The target was a bacterial protein annotated as an arginase/agmatinase/formimionoglutamate hydrolase, possibly just one domain of it. The site combined exposed strands, the loops beside them and a helical face, with hydrophobic patches set among many charged side chains.

Target sequence: MDTVRLQGRLICRDSQEAAIVAAHLPQQIELTRAEPGCISFAVDATEDPLVWTVDEEFEDAASFRAHQERVRDSDWGRATERIERAYTIDGL

The binder was an antibody Fv, numbered here sequentially along each chain.

Starting design: VH: QVQLVQSGAEVKKPGASVKVSCKASGYDFTEYKMHWVRQAPGQGLEWMGYILIAIGYTNYHQNFKDRVTMTRDTSISTAYMELSRLRSDDTAVYYCARDLFSSGSSRIMGPWGQGTTVTVSS VL: DIVMSQSPSSLSASVGDRVTITCKSSQSLDLLPLRHIRLAWYQQKPGKSPKLLIYWVDNLASGVPDRFSGSGSGTDFTLTISSLQPEDFATYYCQQYVIQITFGQGTKLEIK

Backbone model:
């Protein structure tokens, strides 16, 4: 059973986008860590106030796909849709 | 009208560097990312990377990561791509292309520049 | 990387013909449950830059004639020109961008 790992960055264009991330991030963390198959989920601020690092790990492709579906339809997904995502995904 | 006007053709020797410019007009330059794509003679399209114009963040294809630098000057609405340590197989037409959408997940190339021919020969 | 394979690599046709070009991906493009399938088509005439024709499988880009259409799902996608015009003789490329960007190798459409 191969784990799925997503690594990368969220990159905001301005302080308005950064404020959206900061406002929605606590709930996104709470909901994601409660999902079946979530091994770890971290979104951390960097020295650049516009940039966060993202590191996620899930037990399998099915749990990762379920997570992606929830995110797509969530307040987080809608609010952060414009924010640049530079990710790699391993294990799919 | 969105326009992307690129700098003129370049002839270089192996080991040199080239810097291609792409001047944008007709839209808010900082709202979109800019892609760079090259095409060797008789070959298909090869994505090199993008720059997020607003803040200068870059994302490079692994094949170019060690040799390419993408920059911009927002005061003159111009993006740049510099490729170093040129080889004969870097001979190609280099295009800038603006992303169609300002969405963070978009990677669709809408407006394209006219292309810049770079020839690398000894 | 998701490899995009186009067929045919070249095609001869006459004005007025219905033309179909296919693009096949090495993995399903609904690998992730995204709002849109991330598949686009470009047209390139000799000596010119590429031009976006279709995005999200079947959405025509601004200014593209409605004789162009796209379809497909999973690993199989098609570009159709319903009644070929003289200005349609070009090379056509598909592109996916599910995780990373890759292009098909191109299909050259020539006058018969």

All the structures and binding effects below are predictions, and none was measured.

At the start, VH CDR-H2 lay over target R9, I11, R13 and A86, while VH K33, Y50, L52 and R107 surrounded target E84. VL CDR-L1 ran along the helix from target F64 to R72. A script chose the replacements, and each mutant was built from and compared with the best design so far, which I call the reference.

The mutant bearing VL I99->L was predicted to engage the target less tightly than the starting design. In CDR-L3, the isoleucine had rested against target I89. Leucine kept that contact and reached target Y87 too, but VL L31 and P33 lost their contacts with target R65, and VH I55 came off target I11. Moving the side-chain branch may have shifted the whole Fv enough to outweigh the local gain.

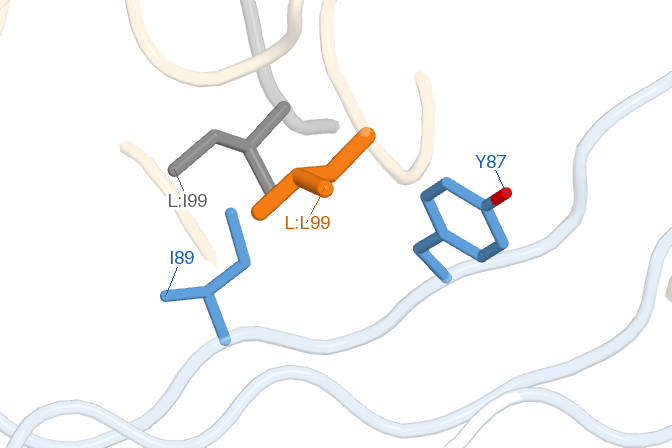
VL I99->L beside target Y87 and I89, with the old side chain in gray, the new one in orange and target residues in blue. In every panel, a dashed line is a polar contact in that particular model; the text goes by what most predictions agree on, which may be fewer bonds.

With VH Y57->L, predicted binding went down sharply. The CDR-H2 tyrosine had covered target R9, I11 and A86 on the strands. The mutant could not be placed reliably, so its contacts are unknown, but a branched leucine plausibly covered this surface less well than a flat ring.

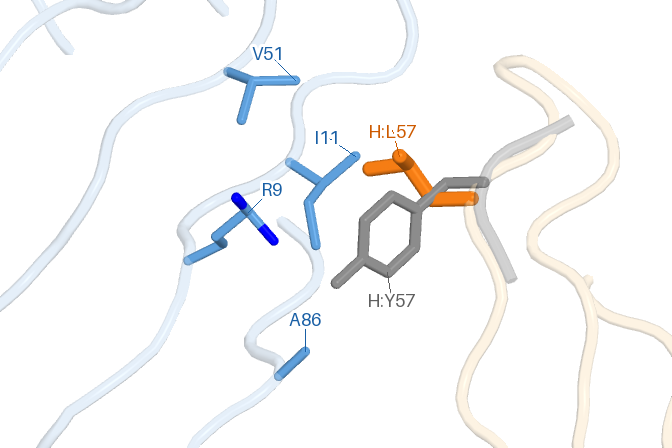
VH Y57->L laid onto the reference pose, with target R9, I11, V51 and A86.

When the binder carried VH S102->V, its computed affinity held about steady. The CDR-H3 serine had hydrogen-bonded to target R82. Valine, lacking the hydroxyl, leaned against R82 and made a backbone hydrogen bond to target R13, while VH G104 gained backbone bonds to target E81 and R85. The exchange seemed roughly even, and the serine stayed.

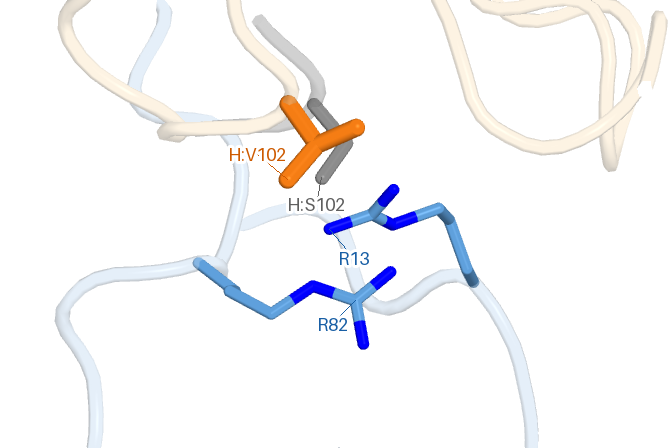
VH S102->V with target R13 and R82.

The binder bearing VH Y57->F engaged the target more tightly than the reference in the prediction. The ring still sat on target I11 and A86, although the contact with target R9 went. This suggests that the ring did the useful work, and that a polar hydroxyl was a burden beside the hydrophobic patch. This mutant became the reference.

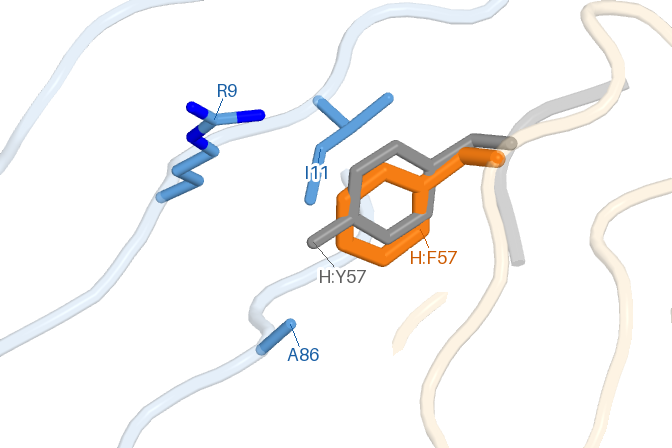
VH Y57->F with target R9, I11 and A86.

As for VH L52->E, modelled binding dropped steeply. In CDR-H2, the leucine had lain against target R13 and E84, and no trustworthy pose emerged for the glutamate. Pairing with R13 might look attractive, but the replacement probably put a carboxylate next to E84 while removing nonpolar packing.

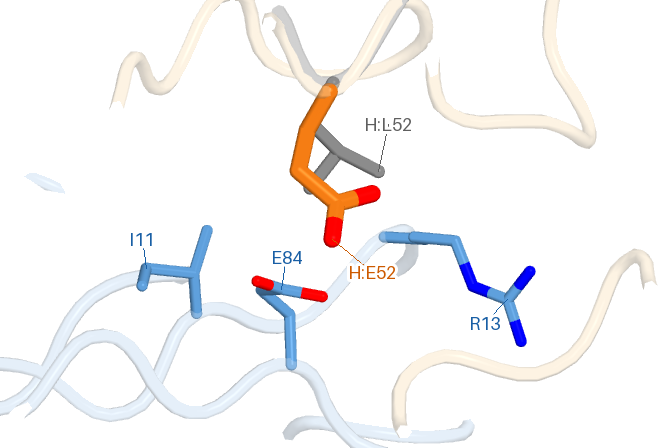
VH L52->E laid onto the reference pose, with target I11, R13 and E84.

Once VL P33->F was introduced, expected affinity fell. The CDR-L1 proline had nestled against target R65, Q68 and E69, with its backbone hydrogen-bonded to target R72. Phenylalanine touched target Q68, V71 and R85 instead, the R72 bond disappeared, and VL L31 lost its backbone bond to target R65. The bulky ring seems to have found room only by displacing the loop.

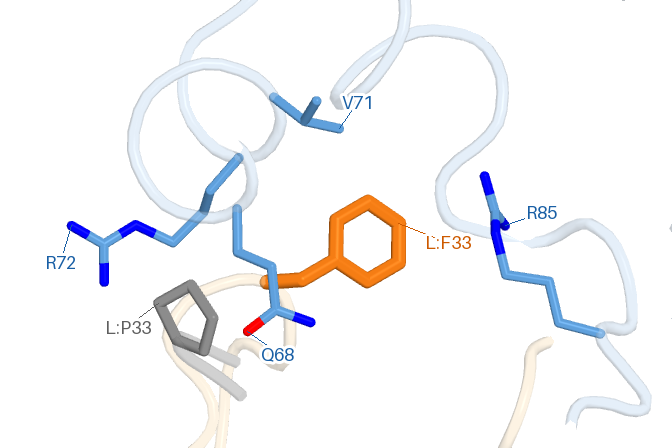
VL P33->F with target Q68, V71, R72 and R85, the earlier binder laid onto the new pose.

The mutant with VL R35->P was predicted to hold the target less tightly than the reference. In the reference pose, this CDR-L1 arginine formed a salt bridge with target E81, though it also sat near the like charge of target R78. Proline made no lasting contact. VL Q27 gained a hydrogen bond to the backbone of target L92, while VH E31 lost its backbone bond to target R13. Losing the salt bridge and constraining the loop probably cost more than any relief from repulsion.

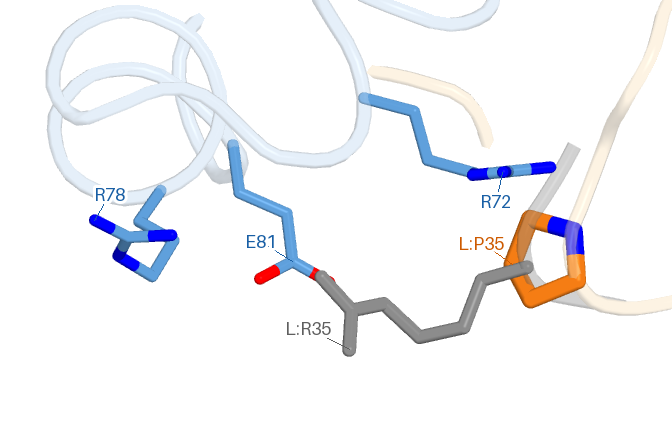
VL R35->P with target R72, R78 and E81.

For VH G104->R, computed binding went down. The CDR-H3 glycine had made a backbone-to-backbone hydrogen bond with target R82. Arginine preserved it and added packing, but brought its positive charge close to that same residue. VH L52, A54 and S102 all lost contact with target R13, although VL L32 picked up target I89. Both bulk and repulsion could have unsettled this arginine-rich part of the site.

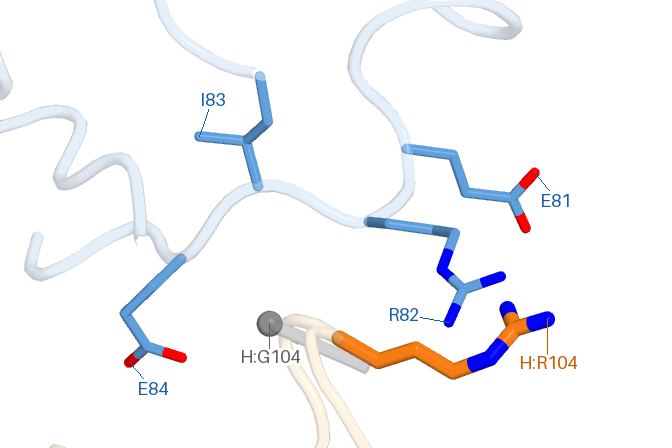
VH G104->R with target E81, R82, I83 and E84.

When the binder carried VH F57->M, its predicted affinity fell a long way. Phenylalanine had bridged target I11 and A86, whereas the methionine mutant gave no dependable pose to inspect. Taken with the earlier leucine, this suggested that hydrophobicity alone was insufficient here and that the rigid ring mattered.

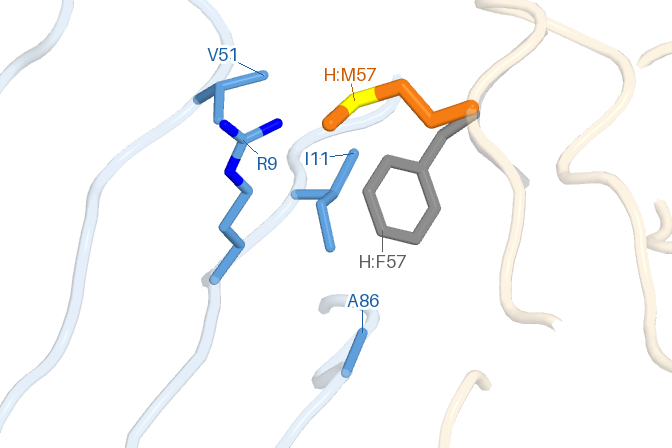
VH F57->M laid onto the reference pose, with target R9, I11, V51 and A86.

The binder bearing VH Y50->R was modelled as engaging the target far less tightly than the reference. This CDR-H2 tyrosine had both pressed against target E84 and hydrogen-bonded to it. Arginine could in principle form a salt bridge there, but the mutant's placement was too uncertain to tell. With VH K33 and R107 already nearby, another cation may have overcrowded the site while taking away the ring.

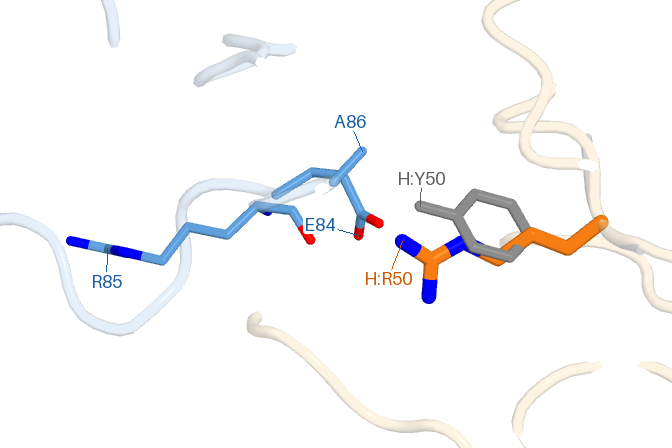
VH Y50->R laid onto the reference pose, with target E84, R85 and A86.

With VL L32->D, expected binding went far down. The CDR-L1 leucine had packed against target F64, and aspartate found no stable partner. Its neighbours suffered as well: VL L31 lost its backbone bond to target R65, and VL P33 came away from target R65 and E69. A carboxylate is costly to bury against a phenyl ring, so the loop probably lost a hydrophobic anchor.

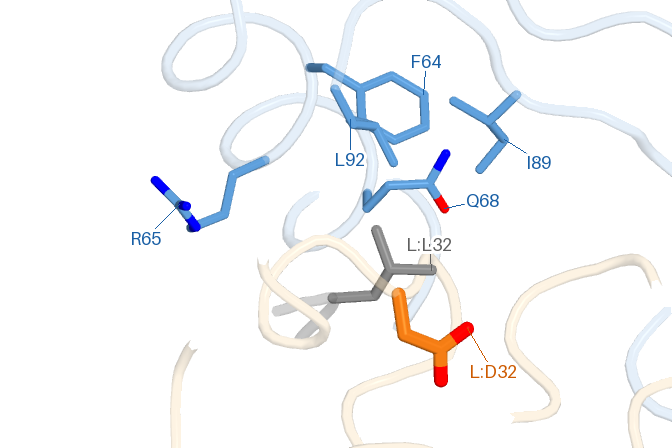
VL L32->D with target F64, R65, Q68, I89 and L92.

Given VH F57->I, the binder's computed affinity fell. Isoleucine kept target I11 but no longer reached target A86. CDR-H2 also rearranged its contacts, with VH I55 touching target L50 and VH T58 making a backbone bond to target R9, while VH E31, L52 and A54 lost contacts with target R13. Again, a nonaromatic side chain seemed unable to stand in for the ring.

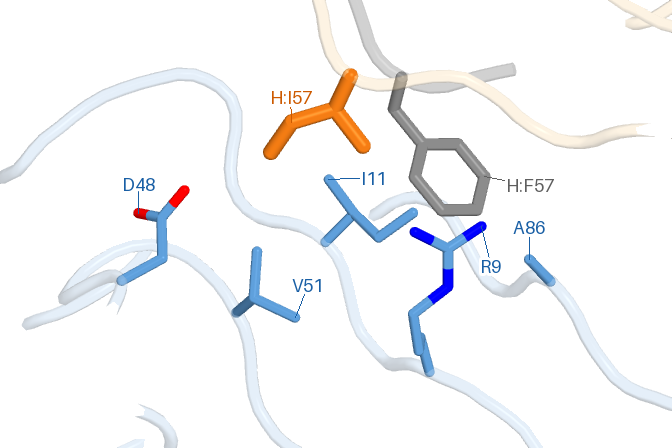
VH F57->I with target R9, I11, D48, V51 and A86.

The mutant bearing VH I55->L was predicted to bind much less tightly than the reference. The CDR-H2 isoleucine had sat against target I11, and the leucine version could not be positioned with confidence. A need for the beta-branched shape is possible, but the contacts did not explain so large an effect from an isomer.

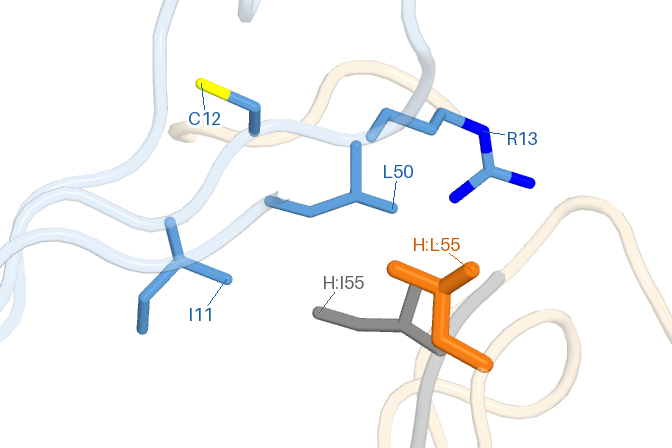
VH I55->L laid onto the reference pose, with target I11, C12, R13 and L50.

In the case of VL P33->M, modelled binding went down. Methionine retained proline's backbone bond to target R72 and its contact with target E69, but gave up target R65 and Q68. Backbone bonds from VL D30 to target R65 and from VH S102 to target R13 also went, although VH K33 gained packing against target E84. As with phenylalanine, a larger side chain appeared to fit poorly against the helix.

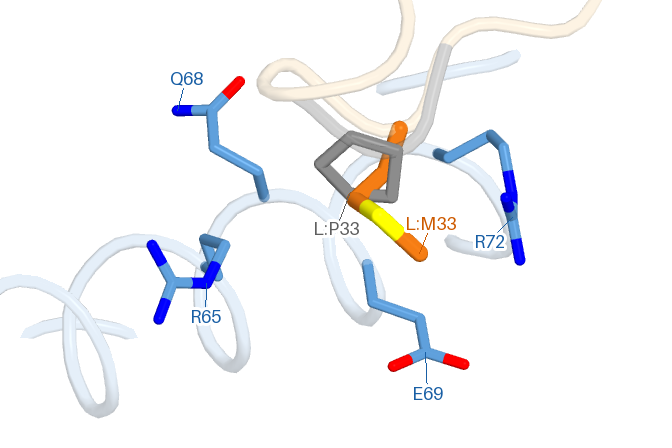
VL P33->M with target R65, Q68, E69 and R72.

When the binder carried VL P33->G, its predicted affinity rose. Glycine shed proline's packing against target R65, Q68 and E69 but kept the backbone bond to target R72. Elsewhere, VH G104 gained backbone bonds to target E81 and R85, and VL I99 moved from target I89 to L92. My reading is that a smaller, more flexible residue let both chains settle better, and that the packing here was dispensable. This replacement was kept.

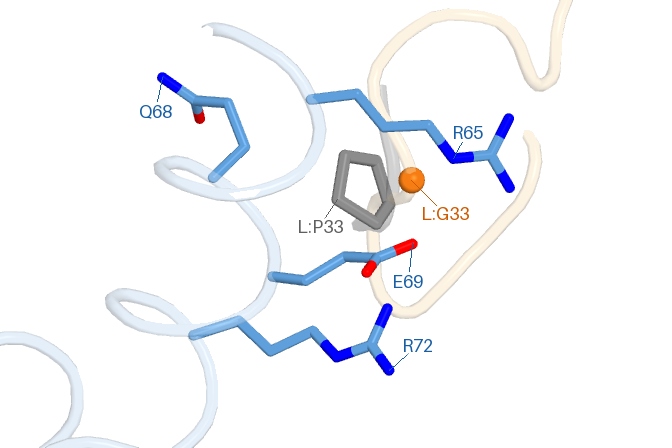
VL P33->G with target R65, Q68, E69 and R72.

The best design overall was therefore VH Y57->F/VL P33->G. It was predicted to bind far better than the starting design, with moderate confidence in the modelled interface.

Final design: VH: QVQLVQSGAEVKKPGASVKVSCKASGYDFTEYKMHWVRQAPGQGLEWMGYILIAIGFTNYHQNFKDRVTMTRDTSISTAYMELSRLRSDDTAVYYCARDLFSSGSSRIMGPWGQGTTVTVSS VL: DIVMSQSPSSLSASVGDRVTITCKSSQSLDLLGLRHIRLAWYQQKPGKSPKLLIYWVDNLASGVPDRFSGSGSGTDFTLTISSLQPEDFATYYCQQYVIQITFGQGTKLEIK

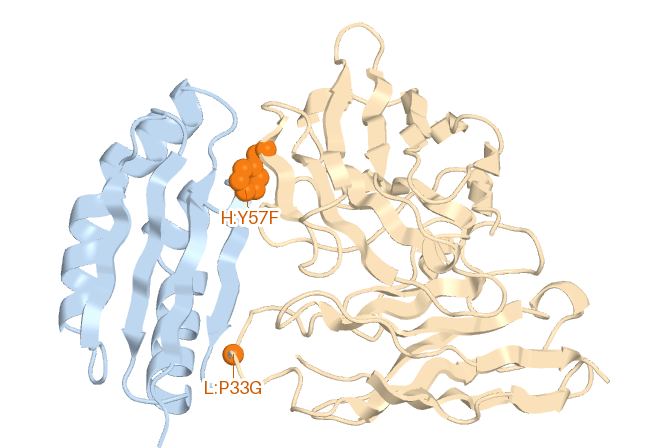
The whole final complex, with the target in pale blue, the binder in pale orange and VH Y57->F/VL P33->G marked as orange spheres.

For this target, the predictions favored closely fitted hydrophobic side chains in CDR-H2. That meant an aromatic ring at VH 57 over target I11 and A86, preferably phenylalanine, along with isoleucine at VH 55 and leucine at VH 52. Around target E84 they favored tyrosine at VH 50, supported by salt bridges from VH K33 and R107, which were never varied. Glycine suited the backbone pairing at VH 104, while VH 102 accepted serine or valine.

On the VL side, they favored leucine at 32 against target F64, glycine at 33 with its backbone bonded to target R72, arginine at 35 and isoleucine at 99. The things to avoid were bulk at VL 33, acids in place of the packing leucines, and extra arginines at VH 50 or 104. Even swapping isoleucine for leucine lowered predicted binding at both positions tried, so side-chain shape deserves as much attention here as hydrophobicity.